Nanobody design against spider Dscam2

The site on Dscam2 (Down syndrome cell adhesion molecule-like protein, from Araneoidea spiders) posed a problem of mixed chemistry. Its strands carried leucine, valine and isoleucine side chains among arginines and glutamates, with polar loops alongside. A binder had to cover the nonpolar patches while giving partners to any charges and backbone groups it took out of water.

Target sequence, possibly a single domain: MSSIGITLFNFILTFYLTGTCDINRKDARGPVFRMEPPSRVEFSNNSGSELRCSADGYPQPRLTWLTREGTPARDVPGLRYTRSDGTLVFSPFPRSEYRQDIHDAVYQCSASNPAGTILSREVHVRGGMDFIC

Starting nanobody (VHH): QVQLVESGGGLVQAGGSLRLSCAASGSTISKYKMGWYRQAPGKQREVVATSNPRGNTFYADSVKGRFTISRDNDKNTVDLQMNNLKPEDTADYYCRASRFTWDTPDEEYWGQGTQVTVSS

A model of the two together, with the target as the first chain:
């Protein structure tokens, strides 16, 4: 083996050995919510709003906002999106862009890691309801 | 007022199946979101599966493809079919009924639980 080949082999072997020793699923801690929004949130179309969700756990839990149907709340340009920190954001919007399925709807935050999954309280959102008769 | 009673728990070998049932009384389940939750000793209660009044479902990743939630409005029950059980599924299993509307007080009801033990 050349000296370059020996050096690469040692790096690869070290990575494999340290990688296998680092599996610690038995030490995982299931998610616990650190912050959940209130069960009812109202906002004007001029201001928008945010629903914050955060959880602690090991490994760090993945956060997903769910619709009433139990599917992820997909981004809707100009109306609704999720930040990387787990916040669900409702953008300010004109009356012509009101959507009942976004702005008068129930949401729920899911926090999941290999040790478990928890759901936040359900949050009923009403944004811009003064547009509706 | 809704009362919930779970049944169907027990001891089962890994790879086996159990069917849990939650019988509701005091009101029909048709207007409630129903769910199964579980809690292992020393762990936090976690969601297993939910079913909304319109029939849409949610499953925790750890049980997708193995567990199925179903409701029967005629019997006023919600069941959890658990297949390919693993030791990690060992827990107390709880039924939950909830209803959160803008104009009415929040409702949340829990059963007393049923124990599931999965042996290797």
């Amino acid at each position: 083996m050349s000296s370059i080949g020996i050096t690469l082999f040692n790096f690869i072997l070290t990575f494999y050995l340290t990688g296998t020793c680092d599996i610690n699923r038995k030490d995982a801690r299931g998610p616990v919510f650190r912050m959940e929004p209130p069960s009812r949130v109202e906002f004007s179309n001029n201001s928008g709003s945010e629903l914050r969700c955060s959880a602690d756990g090991y490994p760090q839990p993945r956060l997903t906002w769910l619709t009433r149907e139990g599917t992820p709340a997909r981004d809707v340009p100009g109306l609704r999106y999720t930040r990387s920190d787990g916040t669900l954001v409702f953008s300010p919007f004109p009356r012509s862009e009101y959507r009942q399925d976004i702005h008068d709807a129930v949401y729920q935050c899911s926090a999941s890691n290999p040790a478990g999954t928890i759901l936040s309280r359900e949050v009923h959102v009403r944004g811009g309801m003064d547009f509706i008769c | 007022q809704v009362q919930l009673v779970e049944s169907g728990g027990g001891l089962v070998q890994a790879g086996g199946s159990l069917r849990l049932s939650c019988a509701a009384s005091g009101s029909t389940i048709s207007k409630y979101k129903m769910g199964w939750y579980r809690q292992a000793p020393g762990k936090q209660r976690e969601v297993v599966a939910t079913s909304n009044p319109r029939g849409n479902t949610f499953y925790a990743d750890s049980v997708k493809g193995r567990f199925t939630i179903s409701r029967d409005n005629d019997k006023n029950t919600v069941d959890l079919q658990m297949n390919n059980l693993k030791p990690e599924d060992t827990a107390d299993y709880y039924c939950r009924a909830s209803r959160f509307t803008w104009d009415t007080p929040d409702e949340e009801y829990w059963g007393q639980g049923t124990q599931v033990t999965v042996s290797s």

Residues are numbered sequentially along each chain, not by an antibody scheme. All structures and outcomes here were computed, and none was confirmed by experiment.

In the starting model, the nanobody's framework lay along target Thr117 to Leu119, CDR2 met the target around Leu66 to Glu69, and CDR3 ran along the strand bearing target Arg40. Lys33 of CDR1 reached target Gln108 and Glu122. Each variant was made from the running best, initially this starting design, and compared with it.

1. The predicted interaction made by the N52I variant lost strength against the running best. Asn52 in CDR2 had hydrogen-bonded to the backbone of target Arg68, whereas with isoleucine the complex could not be placed reliably. A branched hydrocarbon cannot form that bond and was probably a poor neighbor for this polar loop. The mutation was dropped.

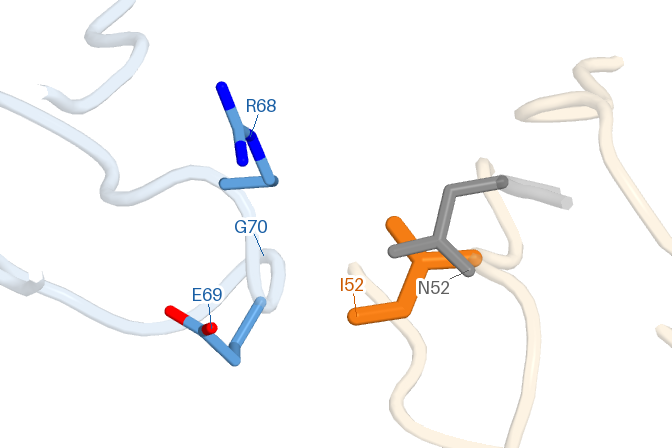
N52I beside target Arg68, Glu69 and Gly70, with the old side chain in gray, the new one in orange and target residues in blue. Only one of the repeated predictions is pictured each time, with dashes for its possible hydrogen bonds; the text goes by what most predictions agree on, which may be fewer bonds.

2. After W102P, the binder showed a large loss in predicted affinity. Trp102 in CDR3 had made a backbone hydrogen bond to target Arg40 and rested against Arg40, Val41, Glu42, His124 and Arg126. The variant had no dependable binding geometry and was discarded. Proline lacks both the broad ring and a backbone NH, and it restricts the loop, so several causes were plausible.

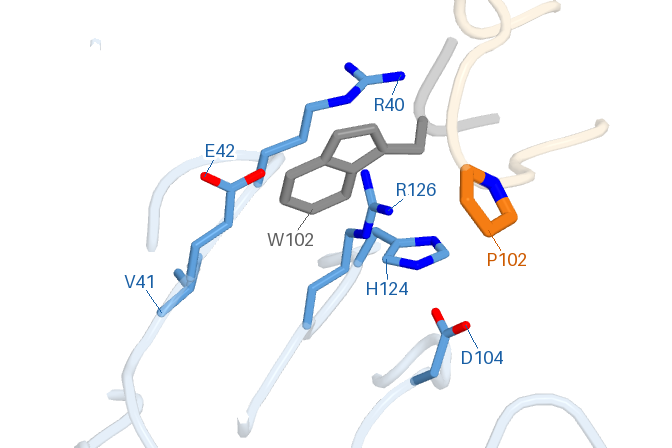
W102P with target Arg40, Val41, Glu42, His124 and Arg126.

3. In silico, F58Q+S98K lowered affinity sharply. Phe58 in CDR2 had covered target Leu66 and Leu119, while Ser98 in CDR3 only grazed target Glu122. No trustworthy complex emerged, and the pair was rejected. Glutamine would be a poor cover for leucines, but this variant could not separate its effect from that of the added lysine.

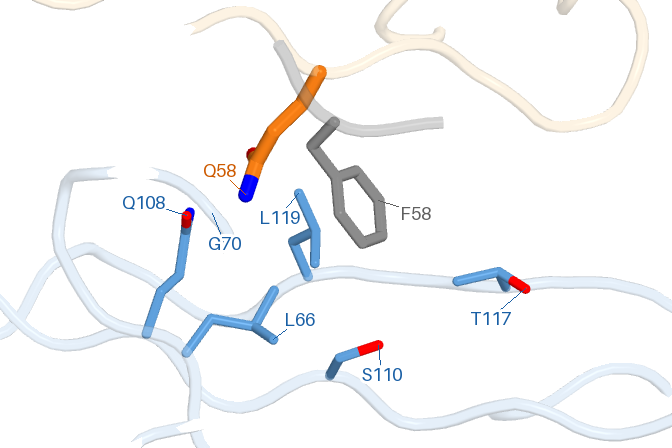
F58Q near target Leu66, Gly70, Thr117 and Leu119.

4. The binder bearing K33G was predicted to stick far worse than the running best. Lys33 had offered a hydrogen bond to target Gln108 and a salt bridge to Glu122. Glycine has no side chain to do either and may also have loosened CDR1. The docking became uncertain, and lysine stayed.

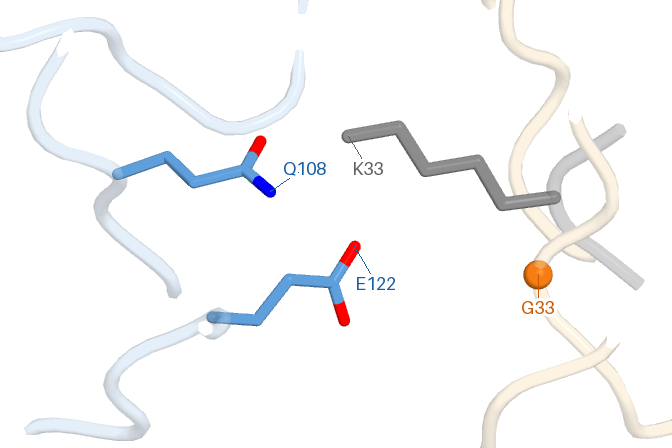
K33G with target Gln108 and Glu122.

5. Under F100K+W102V, modelled affinity moved steeply downward. Phe100 had leaned on target Glu122, and Trp102 had spanned the surface from Arg40 to Arg126. With both CDR3 rings gone, no convincing arrangement was found. Lysine might have seemed a natural partner for Glu122, but any benefit was hidden in the joint result, and neither mutation was kept.

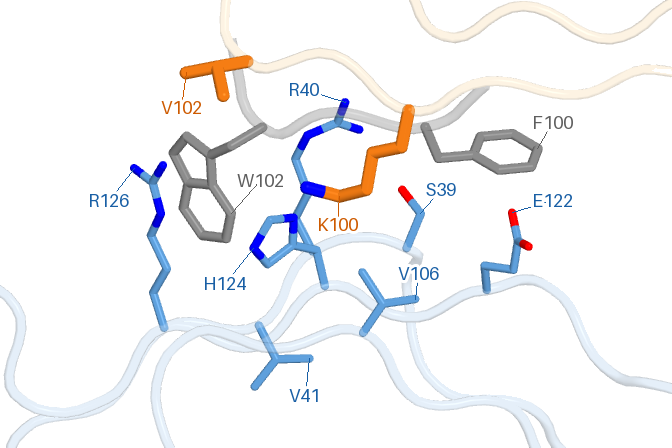
F100K+W102V laid onto the earlier design's pose, near target Arg40, Val41, Glu122, His124 and Arg126.

6. The predicted affinity conferred by F58S trailed that of the running best by a wide margin. The phenyl ring that had lain on target Leu66 and Leu119 became a short hydroxyl side chain, and the binder's position was left unresolved. Serine was probably too small and polar to shield the leucines. It was not retained.

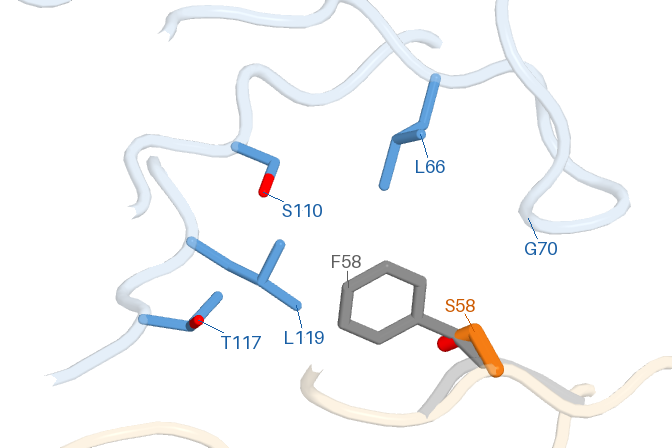
F58S laid onto the earlier design's pose, near target Leu66, Thr117 and Leu119.

7. The modelled interaction made by the F58V variant lost much of its strength. Valine kept the position nonpolar, yet it too gave no reliable complex and was set aside. Hydrophobicity alone was evidently insufficient, perhaps because valine could not reach across target Leu66 and Leu119 as phenylalanine had.

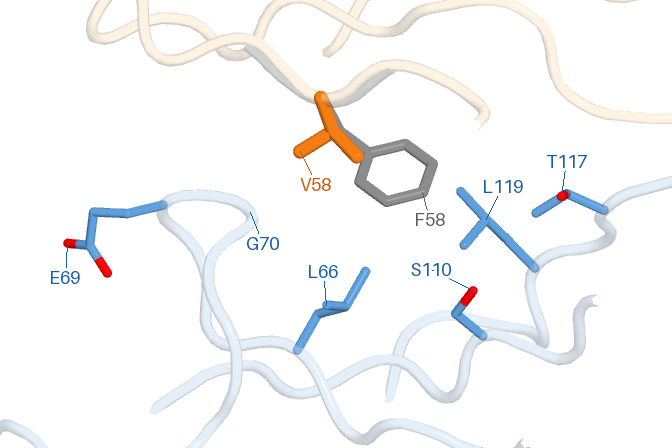
F58V laid onto the earlier design's pose, near target Leu66, Gly70 and Leu119.

8. After T104D, the binder showed a gain in predicted affinity, and this variant became the running best. Position 104 in CDR3 made the same backbone hydrogen bond to target Arg40 before and after, while binder Arg96 gained a salt bridge to target Glu122. Aspartate formed no salt bridge of its own, so its benefit may have been indirect, through loop shape or a general attraction to the target's arginines.

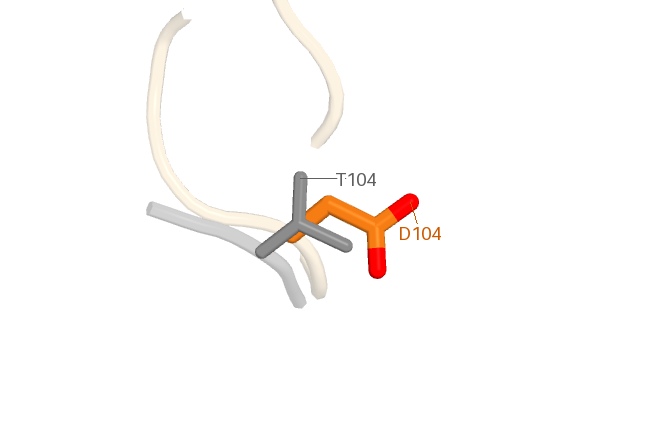
T104D, with no target residue close enough to be drawn.

9. In silico, F58P greatly lowered affinity. The contacts of Phe58 with target Leu66 and Leu119 gave way to a complex that could not be modelled with confidence. Proline's ring folds back onto its own backbone, so it probably left the leucines uncovered and may have distorted the binder's strand. Phenylalanine stayed.

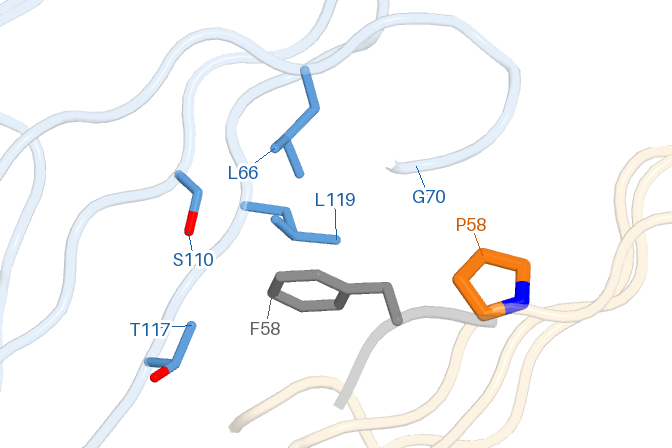
F58P laid onto the earlier design's pose, near target Leu66, Thr117 and Leu119.

10. The binder bearing F58Y was expected to stick worse than the running best. Where Phe58 had rested on target Leu66 and Leu119, tyrosine held no consistent contact with the target. The only chemical difference was a hydroxyl, which may have lacked room or a hydrogen-bonding partner there. The loss was milder than with the earlier replacements, but the mutation was rejected.

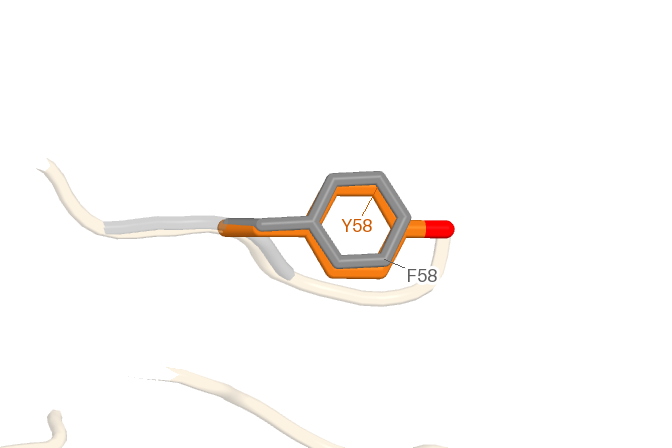
F58Y with the old binder laid onto the new pose, and no target residue close enough to be drawn.

11. Under K33H, computed affinity moved downward. In the running best, Lys33 had hydrogen-bonded to target Gln108. Histidine instead lay against target Glu69, Gly70 and Leu119, and the binder adopted a different orientation. Shorter and mostly neutral, it probably could not stand in for lysine's long, charged arm, and it was not carried forward.

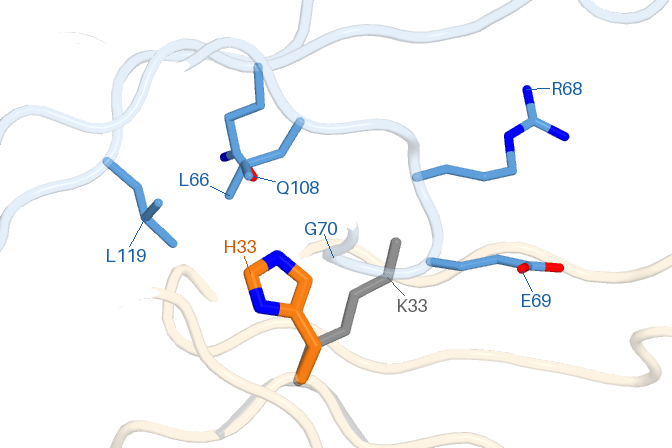
K33H with the old binder laid onto the new pose, near target Glu69, Gly70, Gln108 and Leu119.

12. The predicted affinity conferred by N56S+T57A exceeded that of the running best, and both CDR2 mutations were adopted. Asn56 had simply rested against target Glu69, whereas serine also hydrogen-bonded to its backbone. Position 57 remained peripheral, brushing Glu69 and now Gly70. Elsewhere, binder Gln44 traded contact with target Val32 for a hydrogen bond to the Pro31 backbone, binder Phe58 reached target Thr117, and the Arg96 salt bridge disappeared. Smaller side chains may have let the loops fit more closely, though neither mutation could be credited alone.

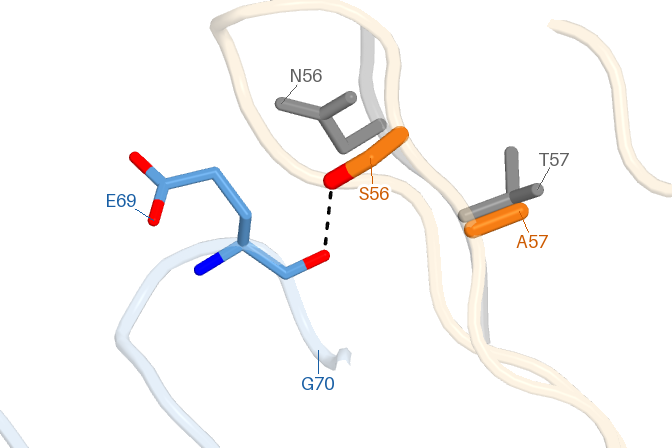
N56S+T57A beside target Glu69 and Gly70.

13. The predicted interaction made by the N52S variant gained strength, making it the new running best. Asn52 had by then been hydrogen-bonding to the backbone of target Arg68 and Glu69. Serine gave up those bonds for one to Glu69 itself and stayed packed against it. Binder Phe58 shifted a contact from target Thr117 to Gly70, while binder Arg96 and Ser98 engaged target Glu122 by a salt bridge and a hydrogen bond. Taken with the isoleucine result, this suggested that a small hydrogen-bonding group suited position 52.

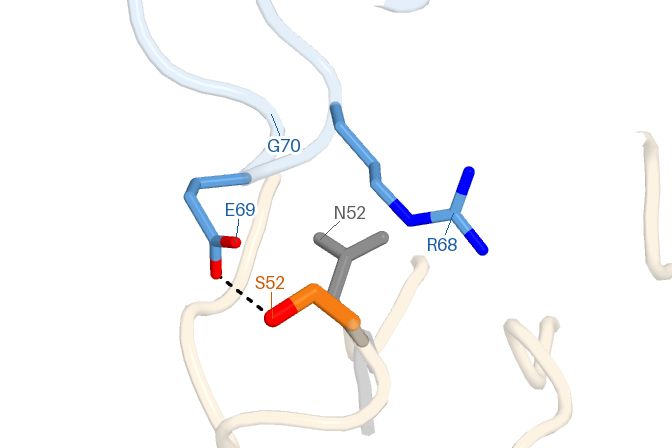
N52S beside target Arg68, Glu69 and Gly70.

14. After P53Y+S56D, the binder showed a large loss in predicted affinity. Tyr53 lay against target Arg68, which proline had hardly reached, but Asp56 lost serine's bond to the Glu69 backbone. Binder Ser52 also lost its bond to Glu69, and Arg96 and Ser98 released target Glu122. New CDR3 contacts with target Ser39 and His124 did not compensate. Repulsion between Asp56 and Glu69 was plausible, as was a change in loop shape without proline, and both mutations were dropped.

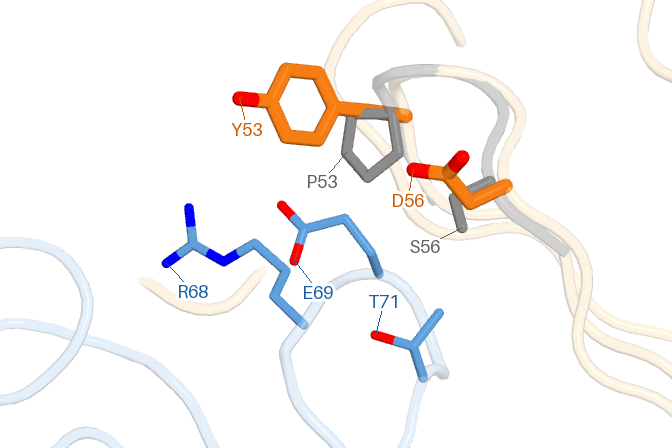
P53Y+S56D beside target Arg68, Glu69 and Thr71.

15. In silico, F58L lowered affinity substantially. Leucine still touched target Leu66 and Leu119 but lost the contact with Gly70. In the framework, binder Val47 came away from target Ile118, and Ala60 from Thr117. The flat phenyl ring therefore seemed to help seat the neighboring framework as well as cover the leucines, and it was kept.

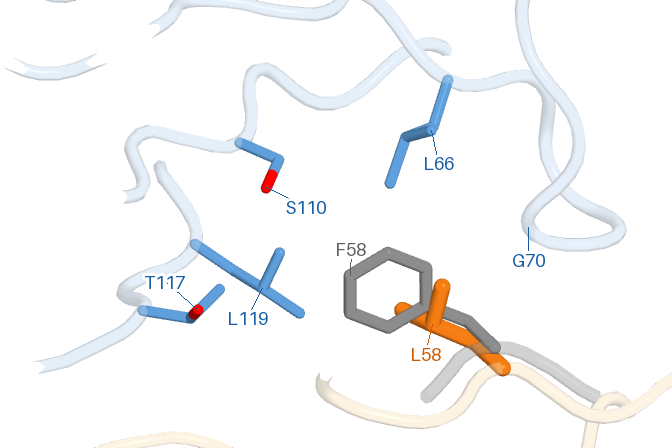
F58L near target Leu66, Gly70, Thr117 and Leu119.

16. The binder bearing W102Y was predicted to stick worse than the running best. Tyrosine preserved the backbone bond to target Arg40 and most of the packing, and it added a hydrogen bond to Glu42, but it no longer touched Val41. An exposed hydrogen bond competes with water and apparently did not repay the loss of the larger ring. Tryptophan stayed, although tyrosine cost less than proline had.

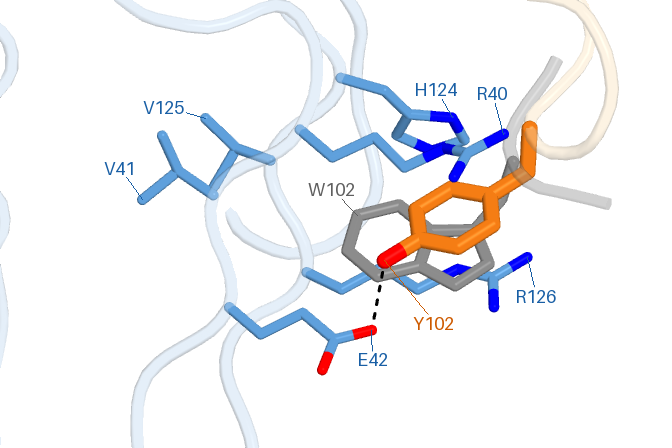
W102Y with target Arg40, Val41, Glu42, His124 and Arg126.

17. Under D106Q, modelled affinity essentially did not move. Asp106 in CDR3 had formed a salt bridge with target Arg40, whereas glutamine only skimmed Ser39, Arg40 and Glu122. Binder Arg96 and Ser98 lost their bonds to target Glu122, while Phe100 gained contact with target Ser39, Arg40 and Val123. The new packing may have offset the lost polar contacts, and the running best stood.

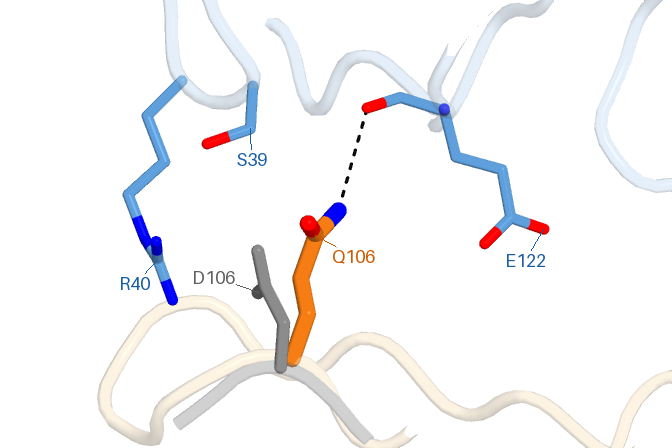
D106Q near target Ser39, Arg40 and Glu122.

The best design overall was variant 13, carrying N52S+N56S+T57A+T104D. Its predicted affinity was far above that of the start, and its interface was modelled with confidence.

Final sequence: QVQLVESGGGLVQAGGSLRLSCAASGSTISKYKMGWYRQAPGKQREVVATSSPRGSAFYADSVKGRFTISRDNDKNTVDLQMNNLKPEDTADYYCRASRFTWDDPDEEYWGQGTQVTVSS

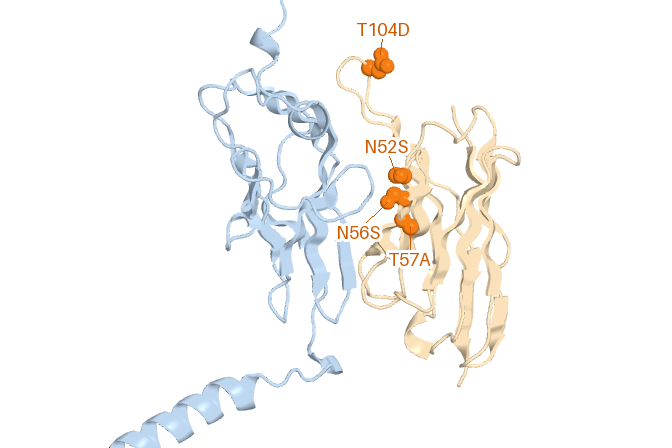
The final complex, with the target in pale blue, the binder in pale orange and side chains that differ from the start as orange spheres.

The predictions favored a binder anchored by Phe58, over target Leu66, Gly70 and Leu119, and by Trp102, across target Arg40 to Glu42, His124 and Arg126. No replacement tried matched either ring. They also favored the long, positive Lys33 facing target Gln108 and Glu122. Near target Glu69, they preferred small residues: a hydrogen-bonding serine at 52, and serine at 56 together with alanine at 57. Aspartate was favored at 104, while the salt bridge from Asp106 appeared replaceable. Binder Glu46, Val47 and Ala60 along the target's Thr117 strand, Asp61 against target Arg62, and the CDR3 backbone along target Arg40 also contributed to the modelled interface, though their importance was not tested separately.

The changes to avoid, by these predictions, were shrinking or hydroxylating Phe58, shrinking Trp102, shortening Lys33, placing a branched hydrocarbon at 52, and combining a bulky residue at 53 with an acid at 56 beside target Glu69.